# Fitting a helical minibinder to a charged SUKH-1 surface

How does a helix grip a surface crowded with charges? The target, an SMI1/KNR4 family (SUKH-1) protein from Lentzea, mixes acidic side chains with arginines and aromatic rings. Charged groups that give up water need compensating partners, while rings offer surfaces to pack against.

Target sequence: MTVEDTWTRLEERLRTDAPRLHASPLPPAGPGITGLPPDLAAWWRVFGGVDRGALGDESPLLPRYWHPLDVRVAVNRRTSDRIPLAVDCHEDDQLLFADLRTGHVFSDEMTEWPSVGAMLDQVLRLCEHGRDRDREHRLLRYDDGHIGWD

Starting 91-residue minibinder: GASERLKHYLLQRIKSLARALEQLGGNEEVAEKAKEVKRKLVALGVSPEEIFDVVARALKDNEEAFEKLEEMIFSGGERYRLRRYRRRYFR

A model of the two together, with the target as the first chain:
Amino acid sequence: MTVEDTWTRLEERLRTDAPRLHASPLPPAGPGITGLPPDLAAWWRVFGGVDRGALGDESPLLPRYWHPLDVRVAVNRRTSDRIPLAVDCHEDDQLLFADLRTGHVFSDEMTEWPSVGAMLDQVLRLCEHGRDRDREHRLLRYDDGHIGWD
Amino acid sequence: GASERLKHYLLQRIKSLARALEQLGGNEEVAEKAKEVKRKLVALGVSPEEIFDVVARALKDNEEAFEKLEEMIFSGGERYRLRRYRRRYFR
């Protein structure tokens, strides 16, 4: 299944599971971003990040607490070896990166996923099943339409 | 409400910091952040027992890493009271 297919299915689930998040997308940045891992490039062709002004500290799309960045901001913060793709919903200086050579998704504290594709696959499975096989993450749905992760 | 969601975030945060400390072998910056997060959890009414459970589960196969973190974030009195729960995770 392609990254675009995974995102399409995830976006459809978010309409029900996380309506506040689903209502807050940013437009894709458009063509012309080069040098990205293939699965990150595929994702960013169809997804421009989330509107943090609309969400505040709530409904981080990515377990455990990560808001995807506005892709235009992410591109501006790229270095030679990594690009940020998300920020901790409560700590603006804690970032999630993709390694531009390997495609690993990591923070300064640890490796989080082997790739953007693996990351999105996990989020989709959590939305479809409510849990991970490792019991690392569980989707929490709040009565006001926001989500969180346990 | 918002207090409940902040508690969920902080529990996720301390779990992540425990795993980071295990990976980094006793990083002082990570340990200090974990103490700060623990203080915030306690201020929100989360018991030391619940914090212990989250951290112990995160480090379930690494008793040495858990002992180091426990020494850094729990008081001597807390550690004494919590010692009976260790068998749930490390034997």

Nothing here is measured in a laboratory: all structures and outcomes are computed. Each round mutates the binder and compares it with the current lead, the best design so far.

## The acidic loops

How does Leu6Phe+Arg13Leu, in helix 1, compare with the starting design?

Prediction: It probably underperforms. Phe6 packs against target His90, which Leu6 only grazes. Leu13 still touches target Tyr65 but lacks the arginine's salt bridges to Asp88, Glu91 and Glu109 and its hydrogen bond to Gln94. Losing that network plausibly outweighs the added packing, though neither mutation is tested alone.

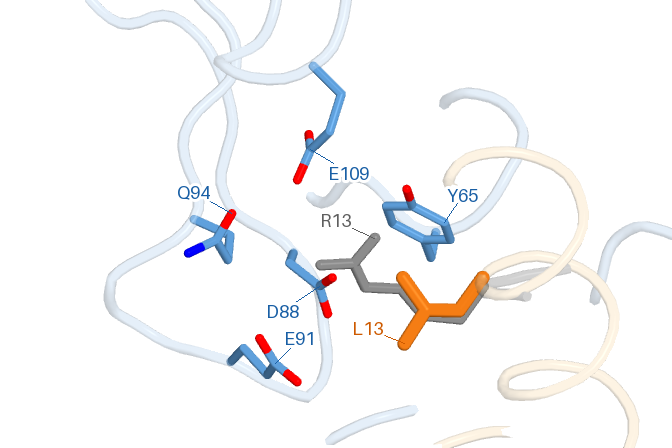
Arg13Leu near target Tyr65, Asp88, Glu91, Gln94 and Glu109, with the old side chain gray, the new one orange and target residues blue. Throughout, dashed lines are the polar contacts of just the one model drawn; the discussion ignores those that don't recur across predictions.

How does Lys33Ile, in helix 2, fare?

Prediction: It fares far worse. Lys33 forms a salt bridge with target Glu91, whereas isoleucine makes no lasting contact. Binder Arg13 loses its bridge to Glu91 too, suggesting that this acidic patch needs positive partners.

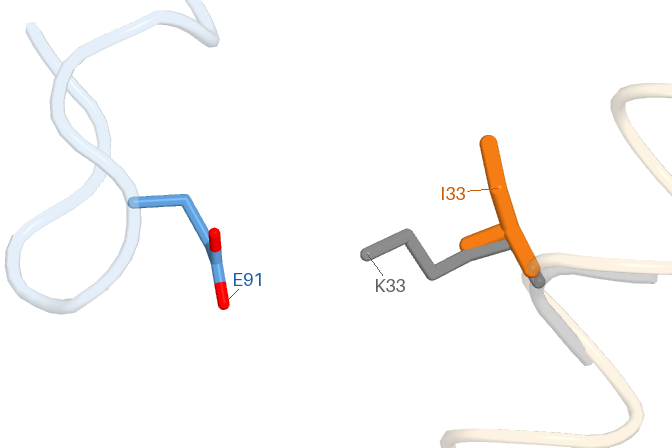
Lys33Ile near target Glu91.

## Around target Arg64

Does Arg19Glu, in helix 1, favor or disfavor binding?

Prediction: It favors binding and becomes the current lead. Arg19 pairs with target Glu136 and packs on Met110; Glu19 pairs with target Arg64 instead. Binder Ala20 and Gln23 now rest on Met110, and Gln23 hydrogen-bonds to the backbone of target Thr111. An acid seems to suit Arg64's surroundings, even though some contacts disappear, including binder Lys33's bridge to Glu91.

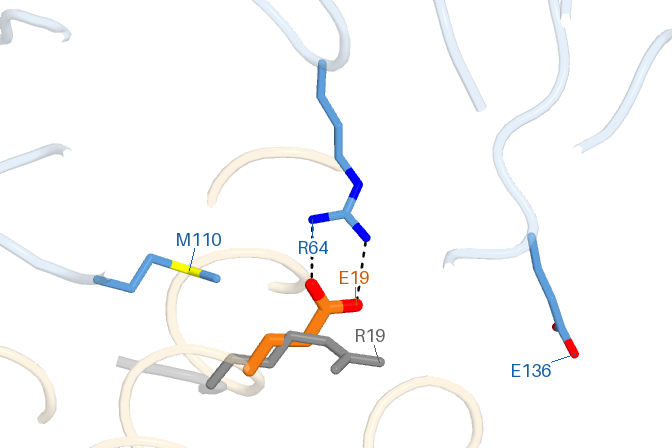
Arg19Glu near target Arg64, Met110 and Glu136.

Is Gln12Lys+Leu17Pro a poorer binder than the current lead?

Prediction: Yes, far poorer, with no reliable bound arrangement. In the lead, Gln12 contacts target Arg64 and Asp150, and Leu17 packs against Glu109. Proline could disrupt helix 1, lacking a backbone hydrogen-bond donor, and lysine could repel Arg64. Either might be responsible.

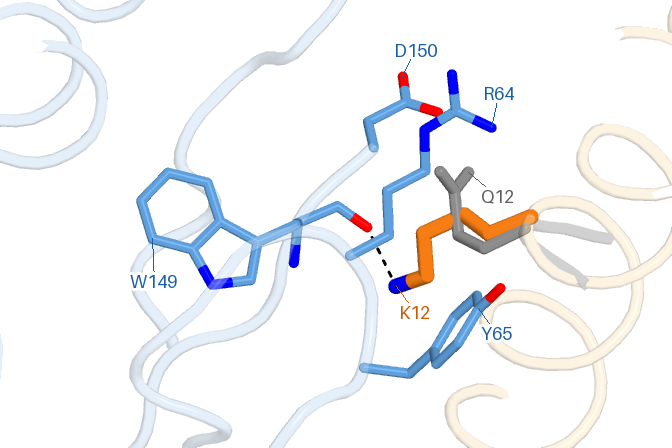
Gln12Lys near target Arg64, Tyr65, Trp149 and Asp150.

## Beside target His90 and Glu109

How does Leu6Met+Arg13Gln measure up?

Prediction: It probably falls short of the current lead. Met6 packs more closely on target His90. Gln13 keeps touching Tyr65, but offers one hydrogen bond to Glu91 in place of salt bridges to Glu91 and Glu109. Binder Lys33 also loses a bridge to Glu109. As with leucine at 13, the missing charge is a likely cause.

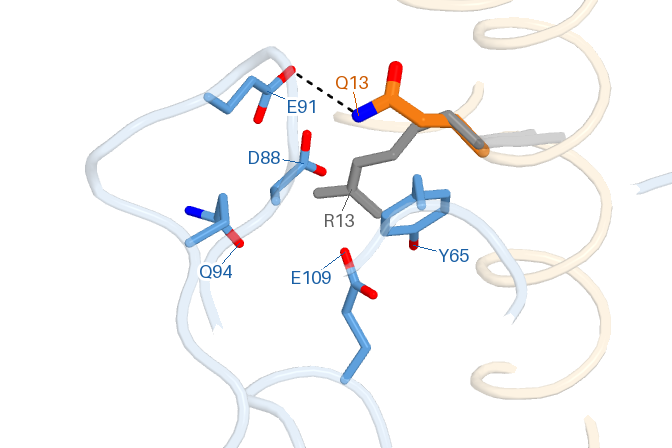
Arg13Gln near target Tyr65, Asp88, Glu91, Gln94 and Glu109.

How does Leu6Asn+Val30His fare?

Prediction: It fares worse. Before and after, position 6 only brushes target His90, and position 30, in helix 2, only brushes Glu109. Binder Gln23 stops packing on target Met110, but the contacts offer no clear explanation.

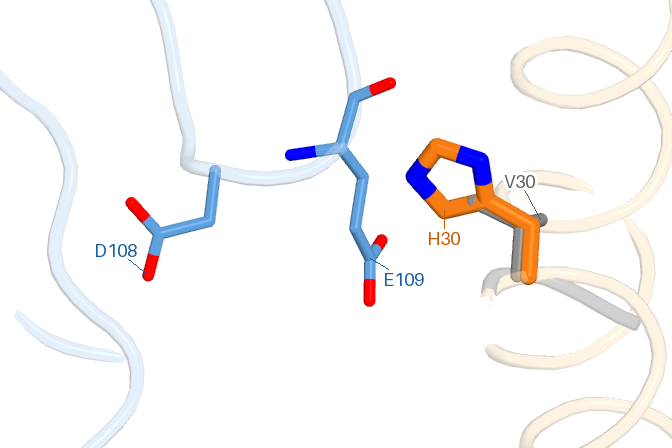
Val30His near target Asp108 and Glu109.

## Along helix 1 and its neighbors

Does Arg5Lys+Ala58Val help or hinder binding?

Prediction: It helps, and both mutations carry forward. Lys5 preserves the arginine's salt bridges to target Glu58 and Asp144, though here it does not pack on Tyr142. Binder position 58, in helix 3, has no persistent target contact either way. Binder Lys15 gains a bridge to target Asp150, and Ser16 a hydrogen bond to Arg64. The helix may sit better, but neither mutation can take sole credit.

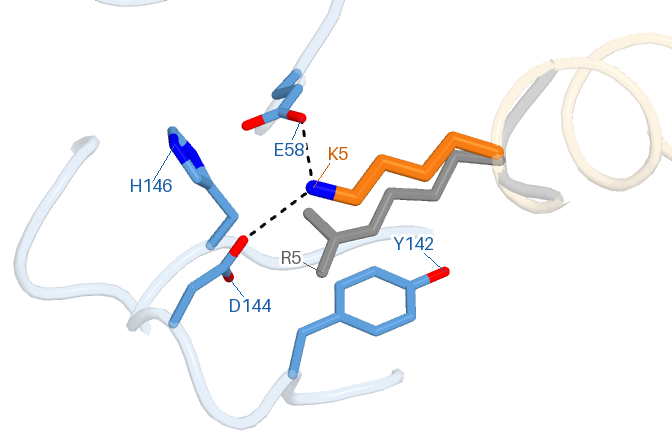
Arg5Lys near target Glu58, Tyr142, Asp144 and His146.

Is Ser16Trp+Glu19Gln a weaker binder than the current lead?

Prediction: Yes, much weaker. Trp16 lies against target Arg64 and Met110 but gives up serine's hydrogen bonds to Arg64 and Tyr65. Neutral Gln19 loses glutamate's salt bridges to target Arg64 and Arg135, and binder Lys15 and Ala20 also lose contacts. Added bulk, lost charge or both could explain the drop.

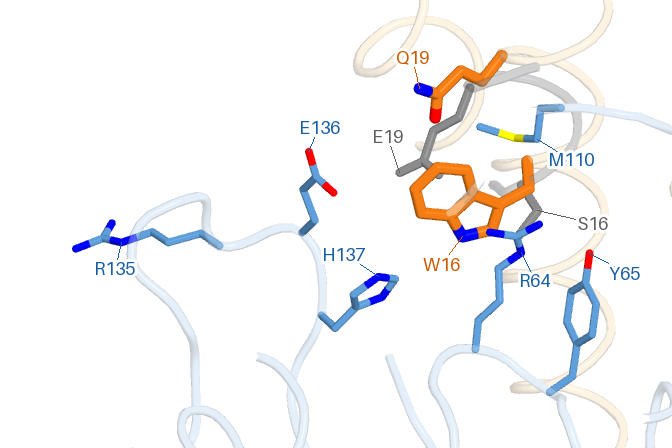
Ser16Trp+Glu19Gln near target Arg64, Tyr65, Met110 and Arg135.

How does Val37Tyr, in helix 2, compare?

Prediction: It probably underperforms the current lead. Valine makes no lasting target contact, while tyrosine packs against and hydrogen-bonds to Glu91. Binder Gln12 and Arg13 gain contacts too, although Arg13 loses its hydrogen bond to target Gln94. These changes do not readily explain the result: added contacts are no guarantee of improvement.

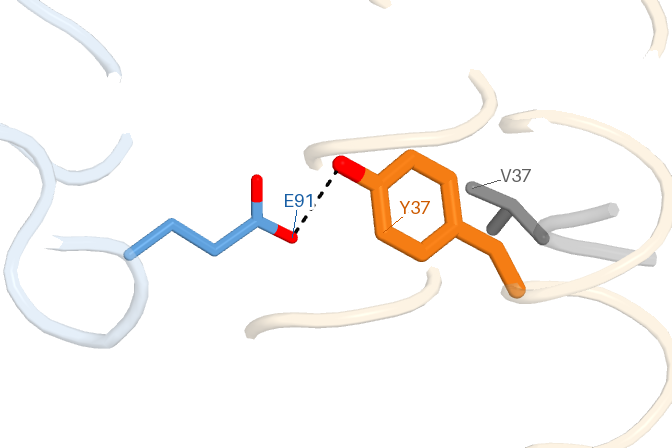
Val37Tyr near target Glu91.

## Near the target's aromatic residues

How does His8Val+Tyr9Gln fare?

Prediction: It fares far worse, yielding no trustworthy complex. In the lead, His8 hydrogen-bonds to the backbone of target Trp149 and touches Asp150. Tyr9 nestles against target Tyr65, Asp88, Cys89 and His90, hydrogen-bonding to Asp88. Removing both rings probably costs too much packing.

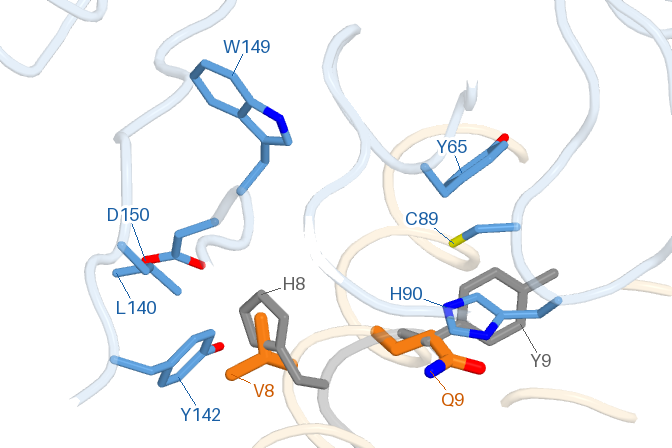
His8Val+Tyr9Gln near target Tyr65, Cys89, His90, Leu140, Trp149 and Asp150.

Does His8Tyr+Gln12Gly favor or disfavor binding?

Prediction: It favors binding, and the pair joins the current lead. Tyr8 trades the hydrogen bond to target Trp149 for packing on Leu140, still touching Asp150. Gly12 gives up glutamine's contacts with Trp149 and Asp150 and only skims Arg64 and Tyr65. Binder Lys15 gains a hydrogen bond to the Asp150 backbone. Glycine usually destabilizes helices, but here it may make room for the larger ring one turn away.

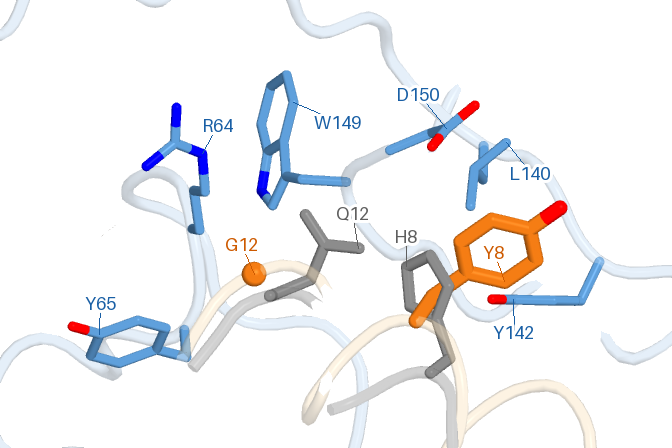
His8Tyr+Gln12Gly near target Arg64, Tyr65, Leu140, Trp149 and Asp150.

## From the periphery to the center of the site

Is Ala2Glu+Asn27Ser a poorer binder than the current lead?

Prediction: No, it is about equivalent, and the lead stays. Position 2, at the start of helix 1, and position 27, in a loop, make no sustained target contact in either version. That probably explains the tolerance, although binder Arg13 loses its hydrogen bond to target Gln94.

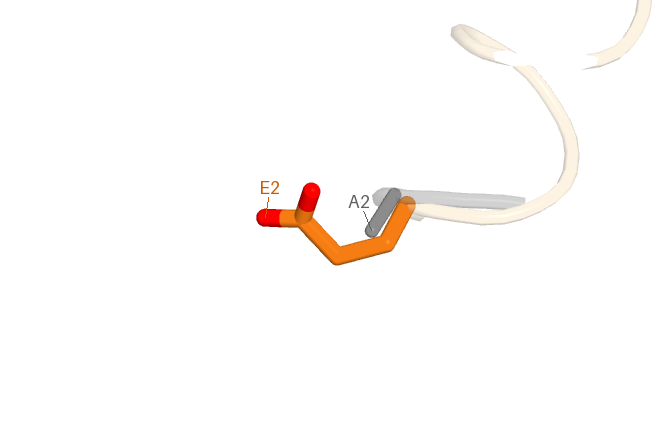
Ala2Glu, with no target residue close enough to draw.

How does Tyr9Asn measure up?

Prediction: It probably falls far below the current lead. Asparagine touches and hydrogen-bonds to target His90 but loses tyrosine's contacts with Tyr65, Asp88 and Cys89. Binder Lys5 and Arg13 lose contacts as well. This single mutation suggests that the ring fills the site and helps seat its neighbors.

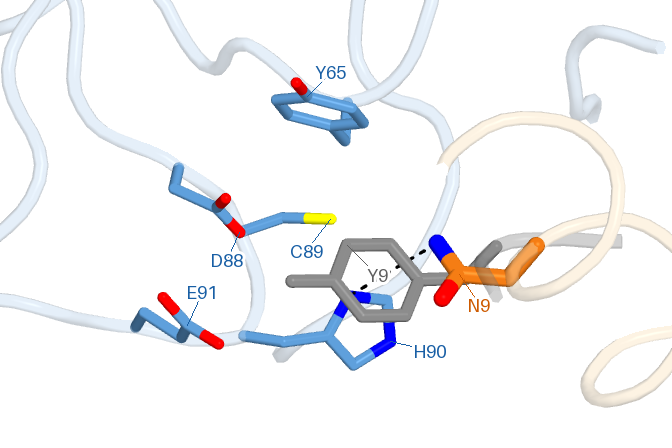
Tyr9Asn near target Tyr65, Asp88, Cys89 and His90.

How does Arg39Ala, in helix 2, fare?

Prediction: It fares about equally and is not kept. Neither side chain holds a contact with the target. Binder Lys33 switches from target Glu109 to Glu91, suggesting that either acid can serve as its partner.

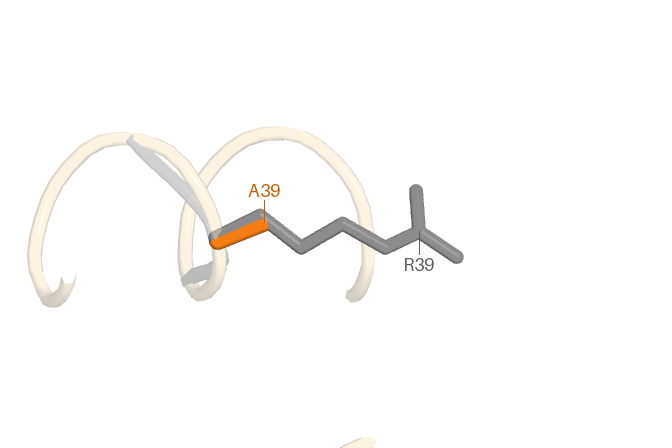
Arg39Ala, with no target residue near enough to show.

Does Tyr9Arg+Gln23Ser help or hinder binding?

Prediction: It hinders binding greatly, and no dependable pose emerges. Arginine might seem suited to target Asp88, but its flexible chain probably cannot reproduce the tyrosine's packing. Serine may also be too short for Gln23's contacts with target Met110 and Thr111, so the cause remains unresolved.

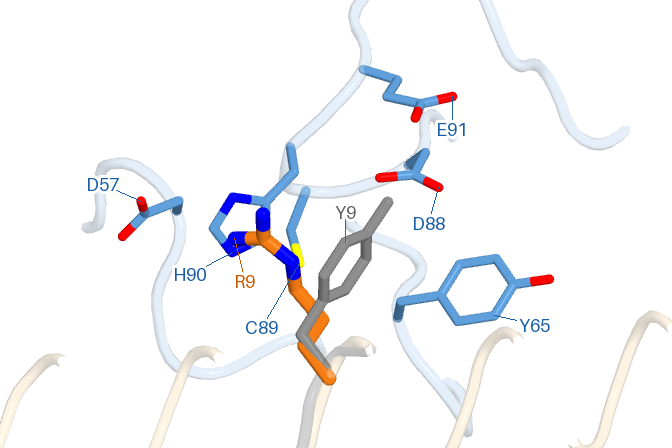
Tyr9Arg laid onto the earlier design's pose, near target Tyr65, Asp88, Cys89 and His90.

## The target's acidic patches

Is Arg13Tyr+Ala20Ile a weaker binder than the current lead?

Prediction: Yes, far weaker, with no convincing placement on the target. In the lead, Arg13 bridges to target Asp88 and Glu109 and hydrogen-bonds to Tyr65 and Gln94, while Ala20 fits against Glu109 and Met110. Tyrosine removes the charge, and branched isoleucine may crowd the alanine's spot.

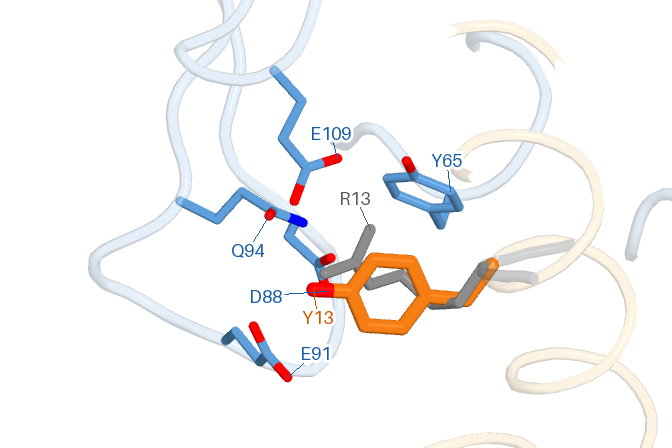
Arg13Tyr laid onto the earlier design's pose, near target Tyr65, Asp88, Gln94 and Glu109.

How does Lys5Asp compare?

Prediction: It probably underperforms the current lead by a wide margin, and its bound position is uncertain. Lys5 pairs with target Glu58 and Asp144 and, in this lead, packs on Tyr142. Aspartate would likely face repulsion where both lysine and arginine form salt bridges.

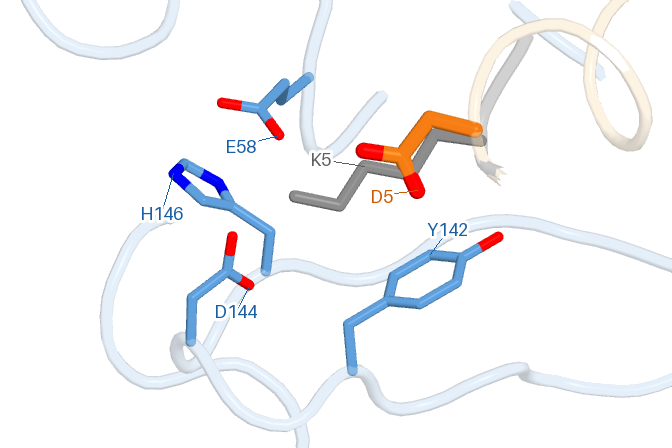
Lys5Asp laid onto the earlier design's pose, near target Glu58, Tyr142 and Asp144.

## What the target wants

The best design overall carries Arg5Lys+His8Tyr+Gln12Gly+Arg19Glu+Ala58Val. It has a confidently modelled interface and is predicted to bind far better than the start.

Final sequence: GASEKLKYYLLGRIKSLAEALEQLGGNEEVAEKAKEVKRKLVALGVSPEEIFDVVARVLKDNEEAFEKLEEMIFSGGERYRLRRYRRRYFR

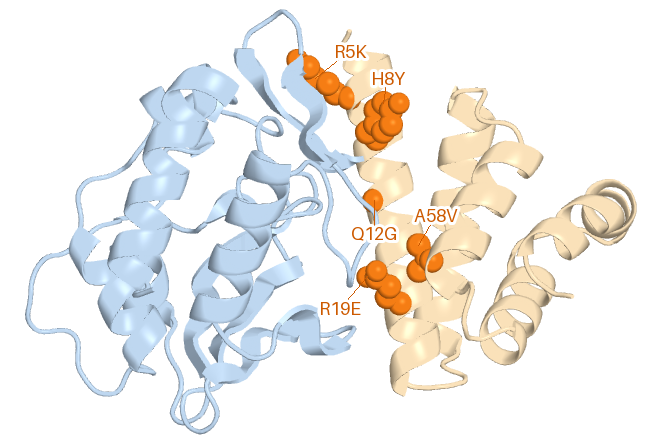
The final complex, with the target pale blue, the binder pale orange and side chains that differ from the start as orange spheres.

The predictions favor an interface carried by helix 1, with charges matched locally. Binder position 5 wants a positive side chain for target Glu58 and Asp144, and position 19 an acid for Arg64 and Arg135. Lys33 supports the interface from helix 2 by pairing with target Glu91 or Glu109. Tyrosine at 9 suits the site formed by target Tyr65, Asp88, Cys89 and His90.

Evidence from paired mutations is less direct, but favors arginine at binder position 13, tyrosine at 8 together with glycine at 12, small residues at 16 and 20, and glutamine at 23. Positions 2, 27 and 39 tolerate the changes tried.

The predictions argue against an acid at 5, losing the ring at 9, removing the charge at 13 or 33, and tyrosine at 37. Proline within helix 1 and bulky side chains at 16 or 20 also look best avoided.